Interviewer: The target is an SRPBCC domain-containing protein from Roseibium sp., possibly just one domain of it: MTLEKSVSIAVTSNAVFNALTSPQEIVKHFPFEAVTSDCREDGEITFQGAVNGVPFTDYGRITRFEPGKAFAYRYWSTNHGTERRPENELEVRYEIVAGQDQTHLKVVQDRISSPDYFDMMNTAWDHLLGALKQNLESRS

The starting design is a 64-residue minibinder: SEEEFRRELIEAVAEVLRELLERVKRRGGYDEHLIEFIESLLEKLEDYDIEVLFEILKIAAAFR

Co-folded model of the target and the binder:
Amino acid sequence: MTLEKSVSIAVTSNAVFNALTSPQEIVKHFPFEAVTSDCREDGEITFQGAVNGVPFTDYGRITRFEPGKAFAYRYWSTNHGTERRPENELEVRYEIVAGQDQTHLKVVQDRISSPDYFDMMNTAWDHLLGALKQNLESRS
Amino acid sequence: SEEEFRRELIEAVAEVLRELLERVKRRGGYDEHLIEFIESLLEKLEDYDIEVLFEILKIAAAFR
């Protein structure tokens, strides 16, 4: 299953790209405590955090890294209840298009196999993108 | 057991979601869609597998 959401944000395309790719930025907008990233295509990206004191790690490999334009990765989480194999990975793809007064951001989450996961994330992404928009626009 | 772990996880998720719901309601100017979303998650917790339950916990931190 494939999920797609879009939002328009009144900041530059570079600001959106940095919010999605910079380890220091990601922890401000997404529910992670620490991020490490090679910041290049075919590099590694790792997202770490804890829920109720239980640590988790999302292990990613960057598949697109185009400043101001695109960022994508395949990933697997220690909390997915599956073995770490390519067939159990999910994918996140961001596409960024600069407009006249704002930046258009599209997210695609792909390789979703659970209908319940899809239904939950289909609403969760609306709120995550809304929070990102609000955070970035409030800086100006 | 896996079933016992899942039940304990459901209880932990429910506690986090109830606390989040109270904060969102108390904040004023709250988003009705966010409240409705949290309430729907609470109603469905018994039906979710472990992967979804963990993802809900991760996402709940984003809405503090």
């Amino acid at each position: 299953m494939t999920l797609e959401k879009s939002v328009s944000i009144a900041v530059t395309s570079n600001a959106v790209f940095n919010a999605l790719t910079s380890p220091q930025e990601i922890v401000k907008h997404f529910p992670f405590e620490a991020v490490t990233s090679d910041c290049r295509e075919d590099g590694e990206i790792t997202f770490q955090g804890a829920v109720n004191g239980v640590p988790f790690t999302d292990y990613g490999r960057i598949t697109r890294f185009e400043p101001g334009k695109a960022f994508a990765y395949r990933y697997w989480s220690t909390n997915h209840g599956t073995e770490r194999r390519p067939e159990n990975e999910l994918e996140v793809r961001y596409e960024i298009v600069a407009g006249q007064d704002q930046t258009h951001l599209k997210v695609v989450q792909d390789r979703i196999s659970s209908p319940d996961y899809f239904d939950m994330m289909n609403t969760a992404w609306d709120h995550l993108l809304g929070a990102l928009k609000q955070n970035l626009e409030s800086r100006s | 057991s896996e079933e016992e772990f899942r039940r304990e996880l459901i209880e932990a998720v429910a506690e986090v979601l109830r606390e989040l719901l109270e904060r969102v309601k108390r904040r004023g100017g709250y988003d009705e869609h966010l409240i409705e979303f949290i309430e729907s998650l609470l109603e469905k917790l018994e039906d979710y597998d472990i992967e979804v339950l963990f993802e809900i916990l991760k996402i709940a931190a984003a809405f503090r």

Where do they meet?

Designer: The binder's second and third helices lie against target helices bearing Tyr117, Met120, Ala124 and His127. The third also reaches the target's strand residues Val51, Phe56 and Asp58. All structures and outcomes here are computed predictions, untested by experiment.

Interviewer: What does the swap Lys58→His do? The binder's lysine rests on target Val51 and Phe56 and forms a salt bridge with target Asp58.

Designer: It scores far below the parent sequence, meaning the best design so far. No reliable pose emerges. Histidine is shorter and mostly uncharged, so it probably cannot keep the bridge.

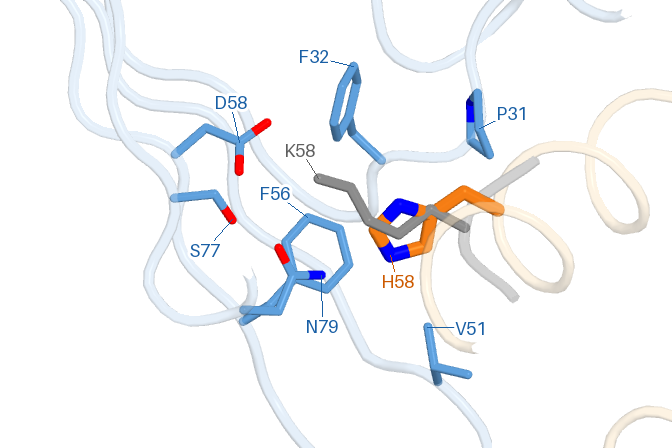
Lys58→His near target Val51, Phe56 and Asp58, with the old side chain gray, the new one orange and target residues blue. Here and below, any dashes link polar atoms that lie close in one sampled model; some don't hold up in repeat predictions, and the text doesn't count them.

Interviewer: And Phe37→Ile with Ile56→Tyr? The phenylalanine covers target Thr123, Ala124 and His127, while the isoleucine meets target Met120.

Designer: The pair is predicted to be very harmful, leaving the binder's placement uncertain. Losing a broad ring or crowding the methionine could each be responsible.

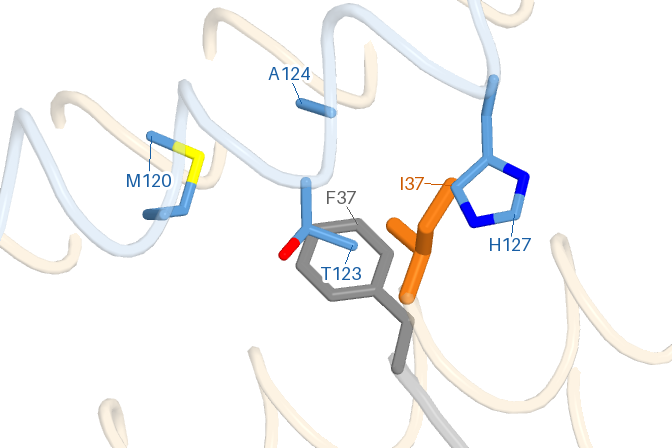
Phe37→Ile, overlaid on the earlier pose, with target Thr123, Ala124 and His127.

Interviewer: Take Leu41→Lys with Lys58→Asn. The leucine grazes target Met120, and the lysine makes that salt bridge.

Designer: This design is far inferior by the score, with no dependable complex. Asparagine cannot supply the bridge's charge, though a new charge beside the methionine may also hurt.

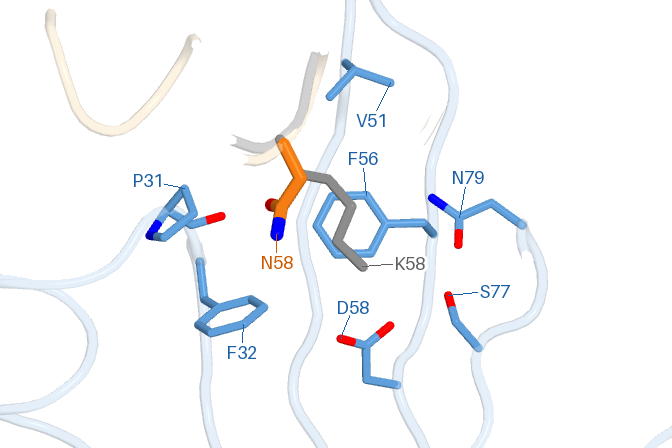
Lys58→Asn, overlaid on the earlier pose, near target Phe56 and Asp58.

Interviewer: What about Leu57→Phe with Lys58→Glu? Both original residues touch target Val51.

Designer: It scores far below the parent sequence and finds no convincing pose. Glutamate would face target Asp58 with a like charge, a plausible cause, but the bulkier phenylalanine is not tested separately.

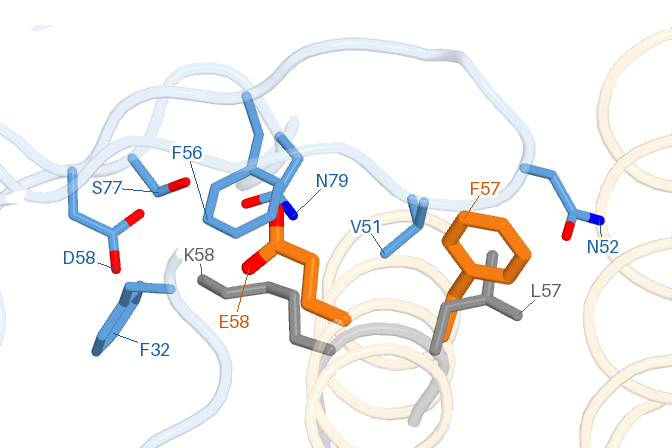
Leu57→Phe and Lys58→Glu, overlaid on the earlier pose, near target Val51, Phe56 and Asp58.

Interviewer: Binder Glu55 lies against target Tyr117 and Met120. How does Glu55→Tyr fare?

Designer: It is predicted to be very harmful, and the docking becomes uncertain. The site may need the acid, or lack room for a rigid ring.

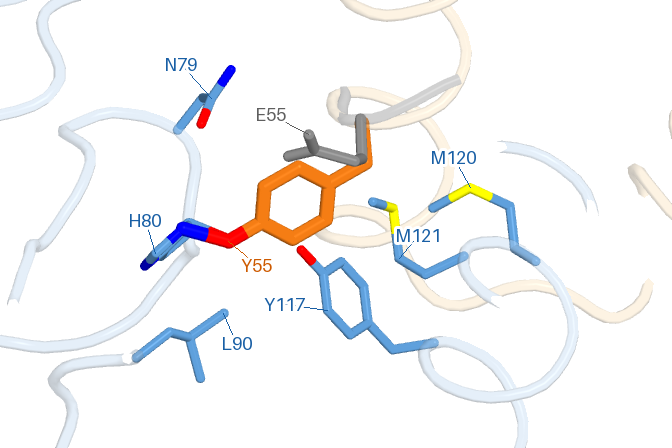
Glu55→Tyr near target His80, Tyr117 and Met120.

Interviewer: And Asp49→Tyr, in a binder loop with no lasting target contact?

Designer: That scores far below the parent sequence, without a trustworthy pose. Contacts don't explain it. Aspartate often caps the start of a helix, so it might be steadying the third.

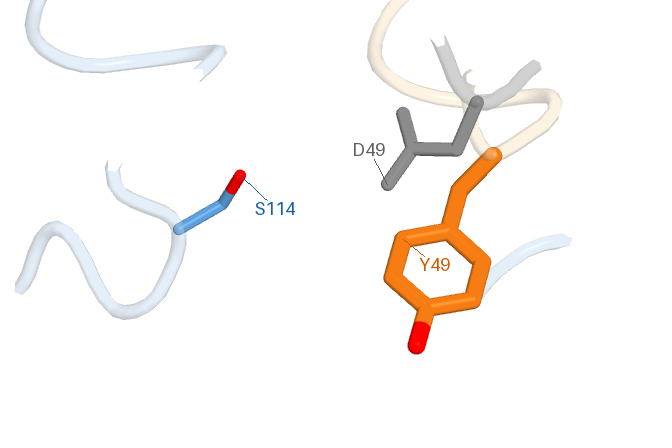
Asp49→Tyr near target Ser114.

Interviewer: What happens with Leu57→Glu, where the leucine leans on target Val51?

Designer: The design is far inferior by the score, and its placement is unresolved. A charged group is probably a poor partner for the nonpolar valine.

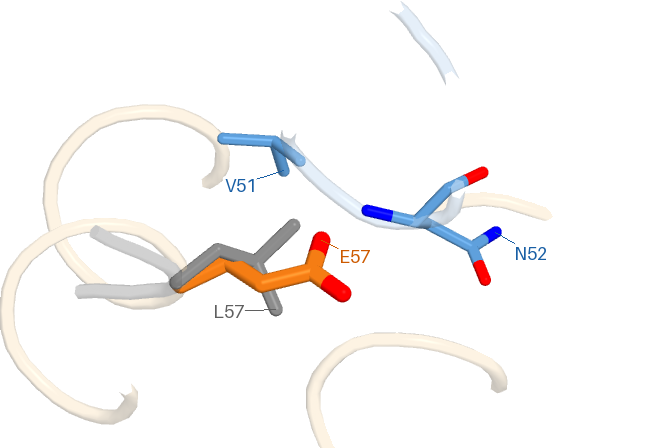
Leu57→Glu near target Val51 and Asn52.

Interviewer: How about Leu20→Lys? That leucine, in the binder's first helix, makes no consistent contact with the target.

Designer: It scores far above the parent sequence and takes its place. The lysine makes no consistent contact either, but binder Phe54 now meets target Phe56. The effect is presumably indirect, perhaps through how the helices settle together.

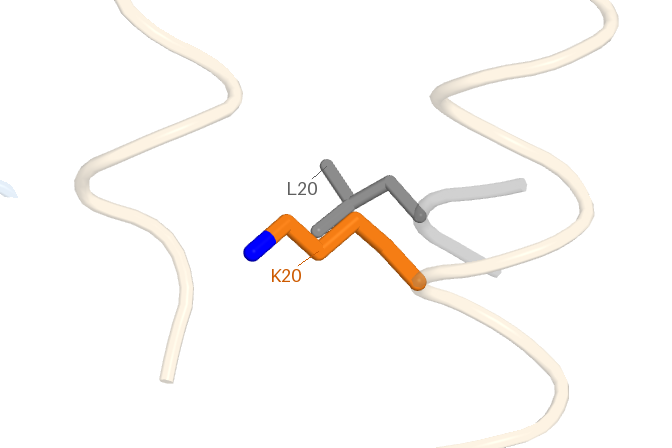
Leu20→Lys, with no target residue close enough to draw.

Interviewer: With Lys20 in place, what do Val16→Gln and Leu57→Glu do? The valine brushes target Asn52, and the leucine's partner is target Val51.

Designer: Together they are predicted to be very harmful, with no credible pose. Glu57 was already damaging alone, so this says little about glutamine.

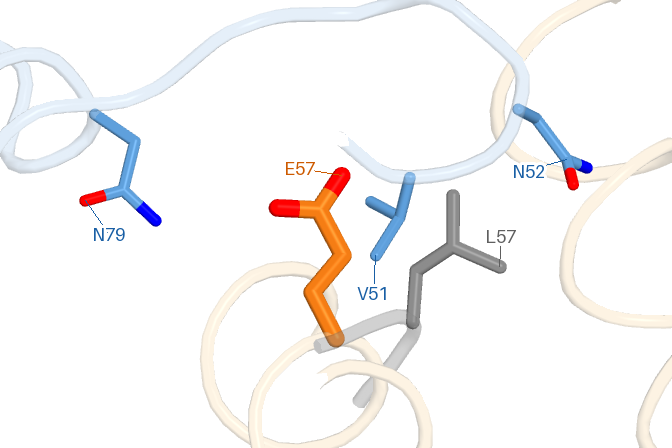
Leu57→Glu, overlaid on the earlier pose, near target Val51 and Asn52.

Interviewer: Consider His33→Ser with Glu51→Gln. The histidine touches target Asp126 and hydrogen-bonds to target His127. The glutamate rests against target His80 and Tyr117.

Designer: The pair is predicted to be harmless, scoring about level, and the parent sequence stays. Gln51 keeps both contacts, while Ser33 only skims target His127. Neither the acid's charge nor that hydrogen bond appears essential.

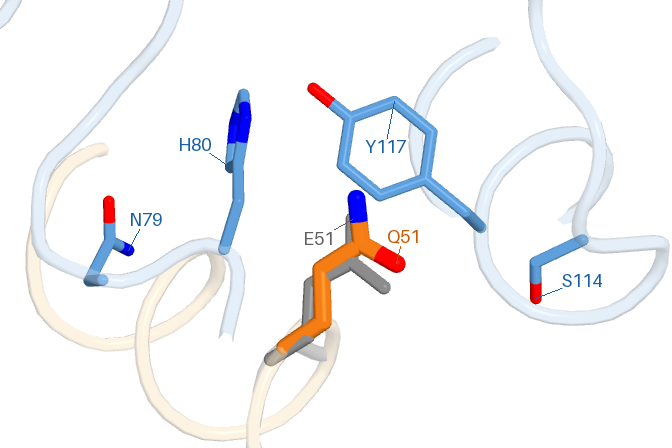
Glu51→Gln near target His80 and Tyr117.

Interviewer: And Val16→Ala, at that light contact with target Asn52?

Designer: It scores below the parent sequence. Alanine loses the contact, although binder Ile59 sits more firmly on target Met120, Met121 and Ala124. Valine's extra bulk may support the edge of the interface or the binder's own fold.

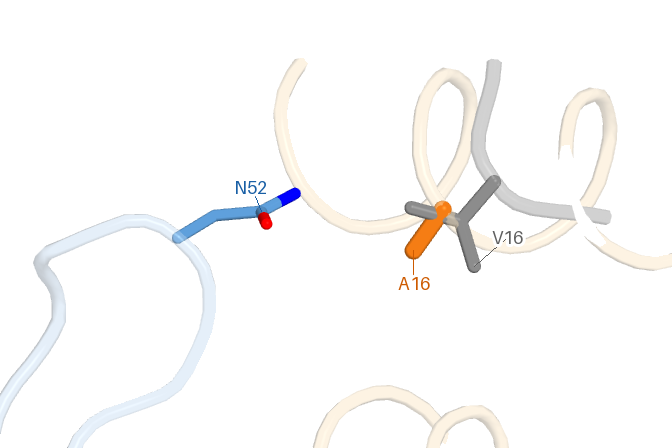
Val16→Ala near target Asn52.

Interviewer: What of Ile59→Val? In the parent sequence, the isoleucine only grazes target Pro31, Met120, Met121, Ala124 and Leu128.

Designer: The swap is predicted to be helpful and is carried forward. Valine settles against target Met121 and Ala124. Having one carbon fewer probably lets it seat better in this nonpolar patch.

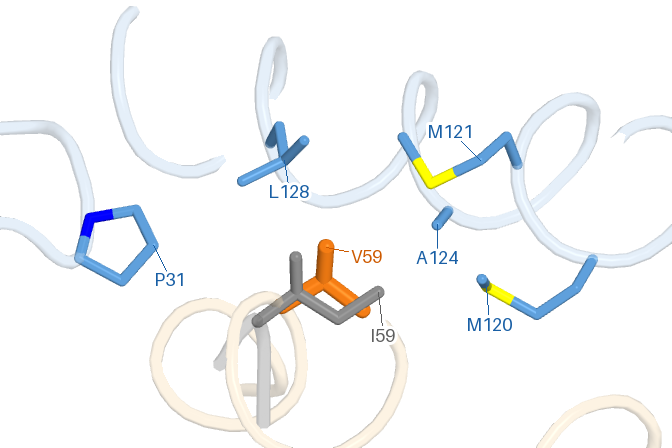
Ile59→Val among target Pro31, Met120, Met121, Ala124 and Leu128.

Interviewer: How do Phe37→Met and Arg64→His fare? The ring spans target Met120, Thr123, Ala124 and His127. The arginine lies on target Ala131 and hydrogen-bonds to target Gln134 and Asn135.

Designer: The design is far inferior by the score, and the binder shifts. Met37 meets target Asp119, Met120 and Thr123, while His64 holds nothing steadily. Binder Leu34 leaves target His127, and binder Tyr48 and Val52 leave target Asp116. The first helix gains contacts with target Asn52 and Asn79, apparently too little to compensate. Either swap could drive the shift.

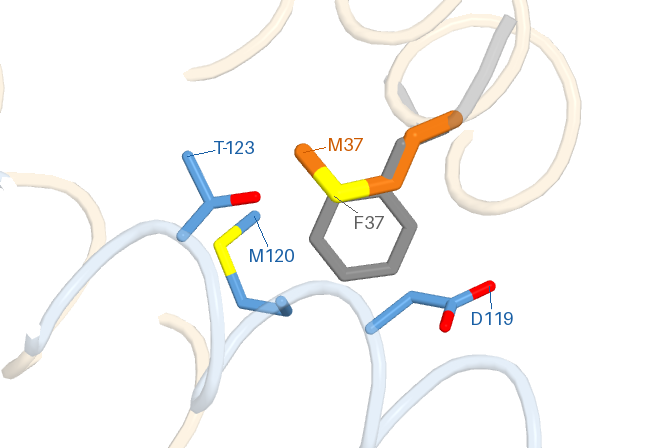
Phe37→Met, with the old binder overlaid on the new pose, near target Asp119, Met120 and Thr123.

Interviewer: And Glu55→Lys with Ala62→Ile? Here the glutamate touches target Tyr117, Met120 and Met121, and the alanine touches target Leu128.

Designer: They score far below the parent sequence, yielding no reliable arrangement. As with Tyr55, losing the acid may matter, but isoleucine could also overfill alanine's space.

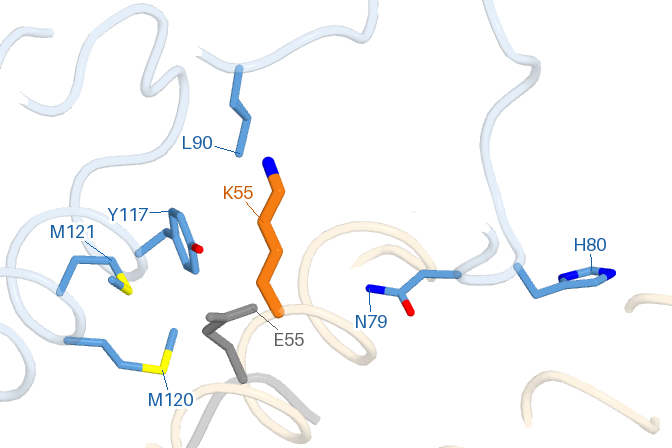
Glu55→Lys near target Tyr117, Met120 and Met121.

Interviewer: Binder Ala12 sits against target Asn52. What does Ala12→Val do?

Designer: It is predicted to be harmless but no real gain, so alanine stays. Valine keeps the same contact, suggesting there is a little spare room.

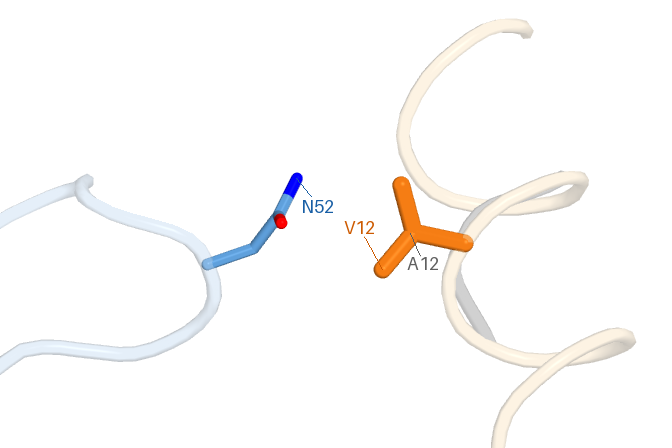
Ala12→Val beside target Asn52.

Interviewer: What about Ile50→Arg with Phe63→Leu? The isoleucine has no persistent target contact, and the phenylalanine rests on target His127.

Designer: This design is superior by the score, and both swaps are kept. Arg50 hydrogen-bonds to the backbone of target Thr78 and Asn79 and lies against target His80 and Gly81. Leu63 only brushes target His127. Binder Phe5 gains target Asn79, and binder Ala12, through its backbone, and Glu15 hydrogen-bond to target Asn52. Meanwhile binder Phe54 leaves target Val51 and Val54, and binder Glu55 leaves target Met120. Arginine's long reach and hydrogen-bond donors suit exposed backbone, but neither swap is tested alone.

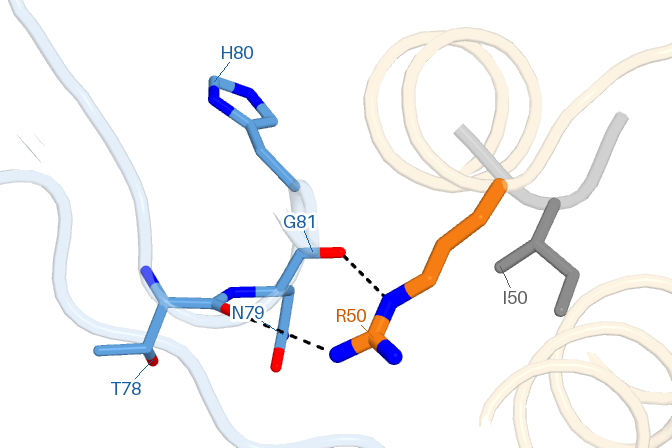
Ile50→Arg near target Thr78, Asn79, His80 and Gly81.

Interviewer: Which design is best overall?

Designer: The one combining Leu20→Lys, Ile50→Arg, Ile59→Val and Phe63→Leu. It scores far above the start and has a confidently predicted interface: SEEEFRRELIEAVAEVLREKLERVKRRGGYDEHLIEFIESLLEKLEDYDREVLFEILKVAAALR

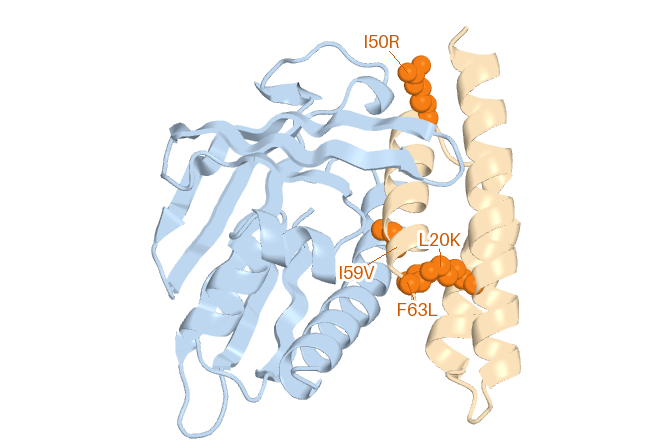
The final complex, with the target pale blue, the binder pale orange and the changed side chains as orange spheres.

Interviewer: What does this target want from a binder?

Designer: The predictions favor a third helix combining nonpolar packing with well-placed charges. That means Lys58 opposite target Asp58, Leu57 against target Val51 and Val54, Phe54 on target Phe56, and a compact Val59 against target Met121 and Ala124. Glu55 is also favored, and in the best design it hydrogen-bonds to target Tyr75 and His80.

Around these, they favor Phe37 across the target's Thr123–His127 stretch, Arg50 reaching target backbone, and Arg64 beside target Gln134 and Asn135, though that evidence comes only from paired swaps. Binder positions 12, 33 and 51 appear more forgiving, and Lys20 is preferred to leucine despite lying off the interface.

The changes to avoid, by these predictions, are removing the positive charge at binder position 58, placing an acid at 57, putting tyrosine at 49 or 55, and shrinking Val16 to alanine.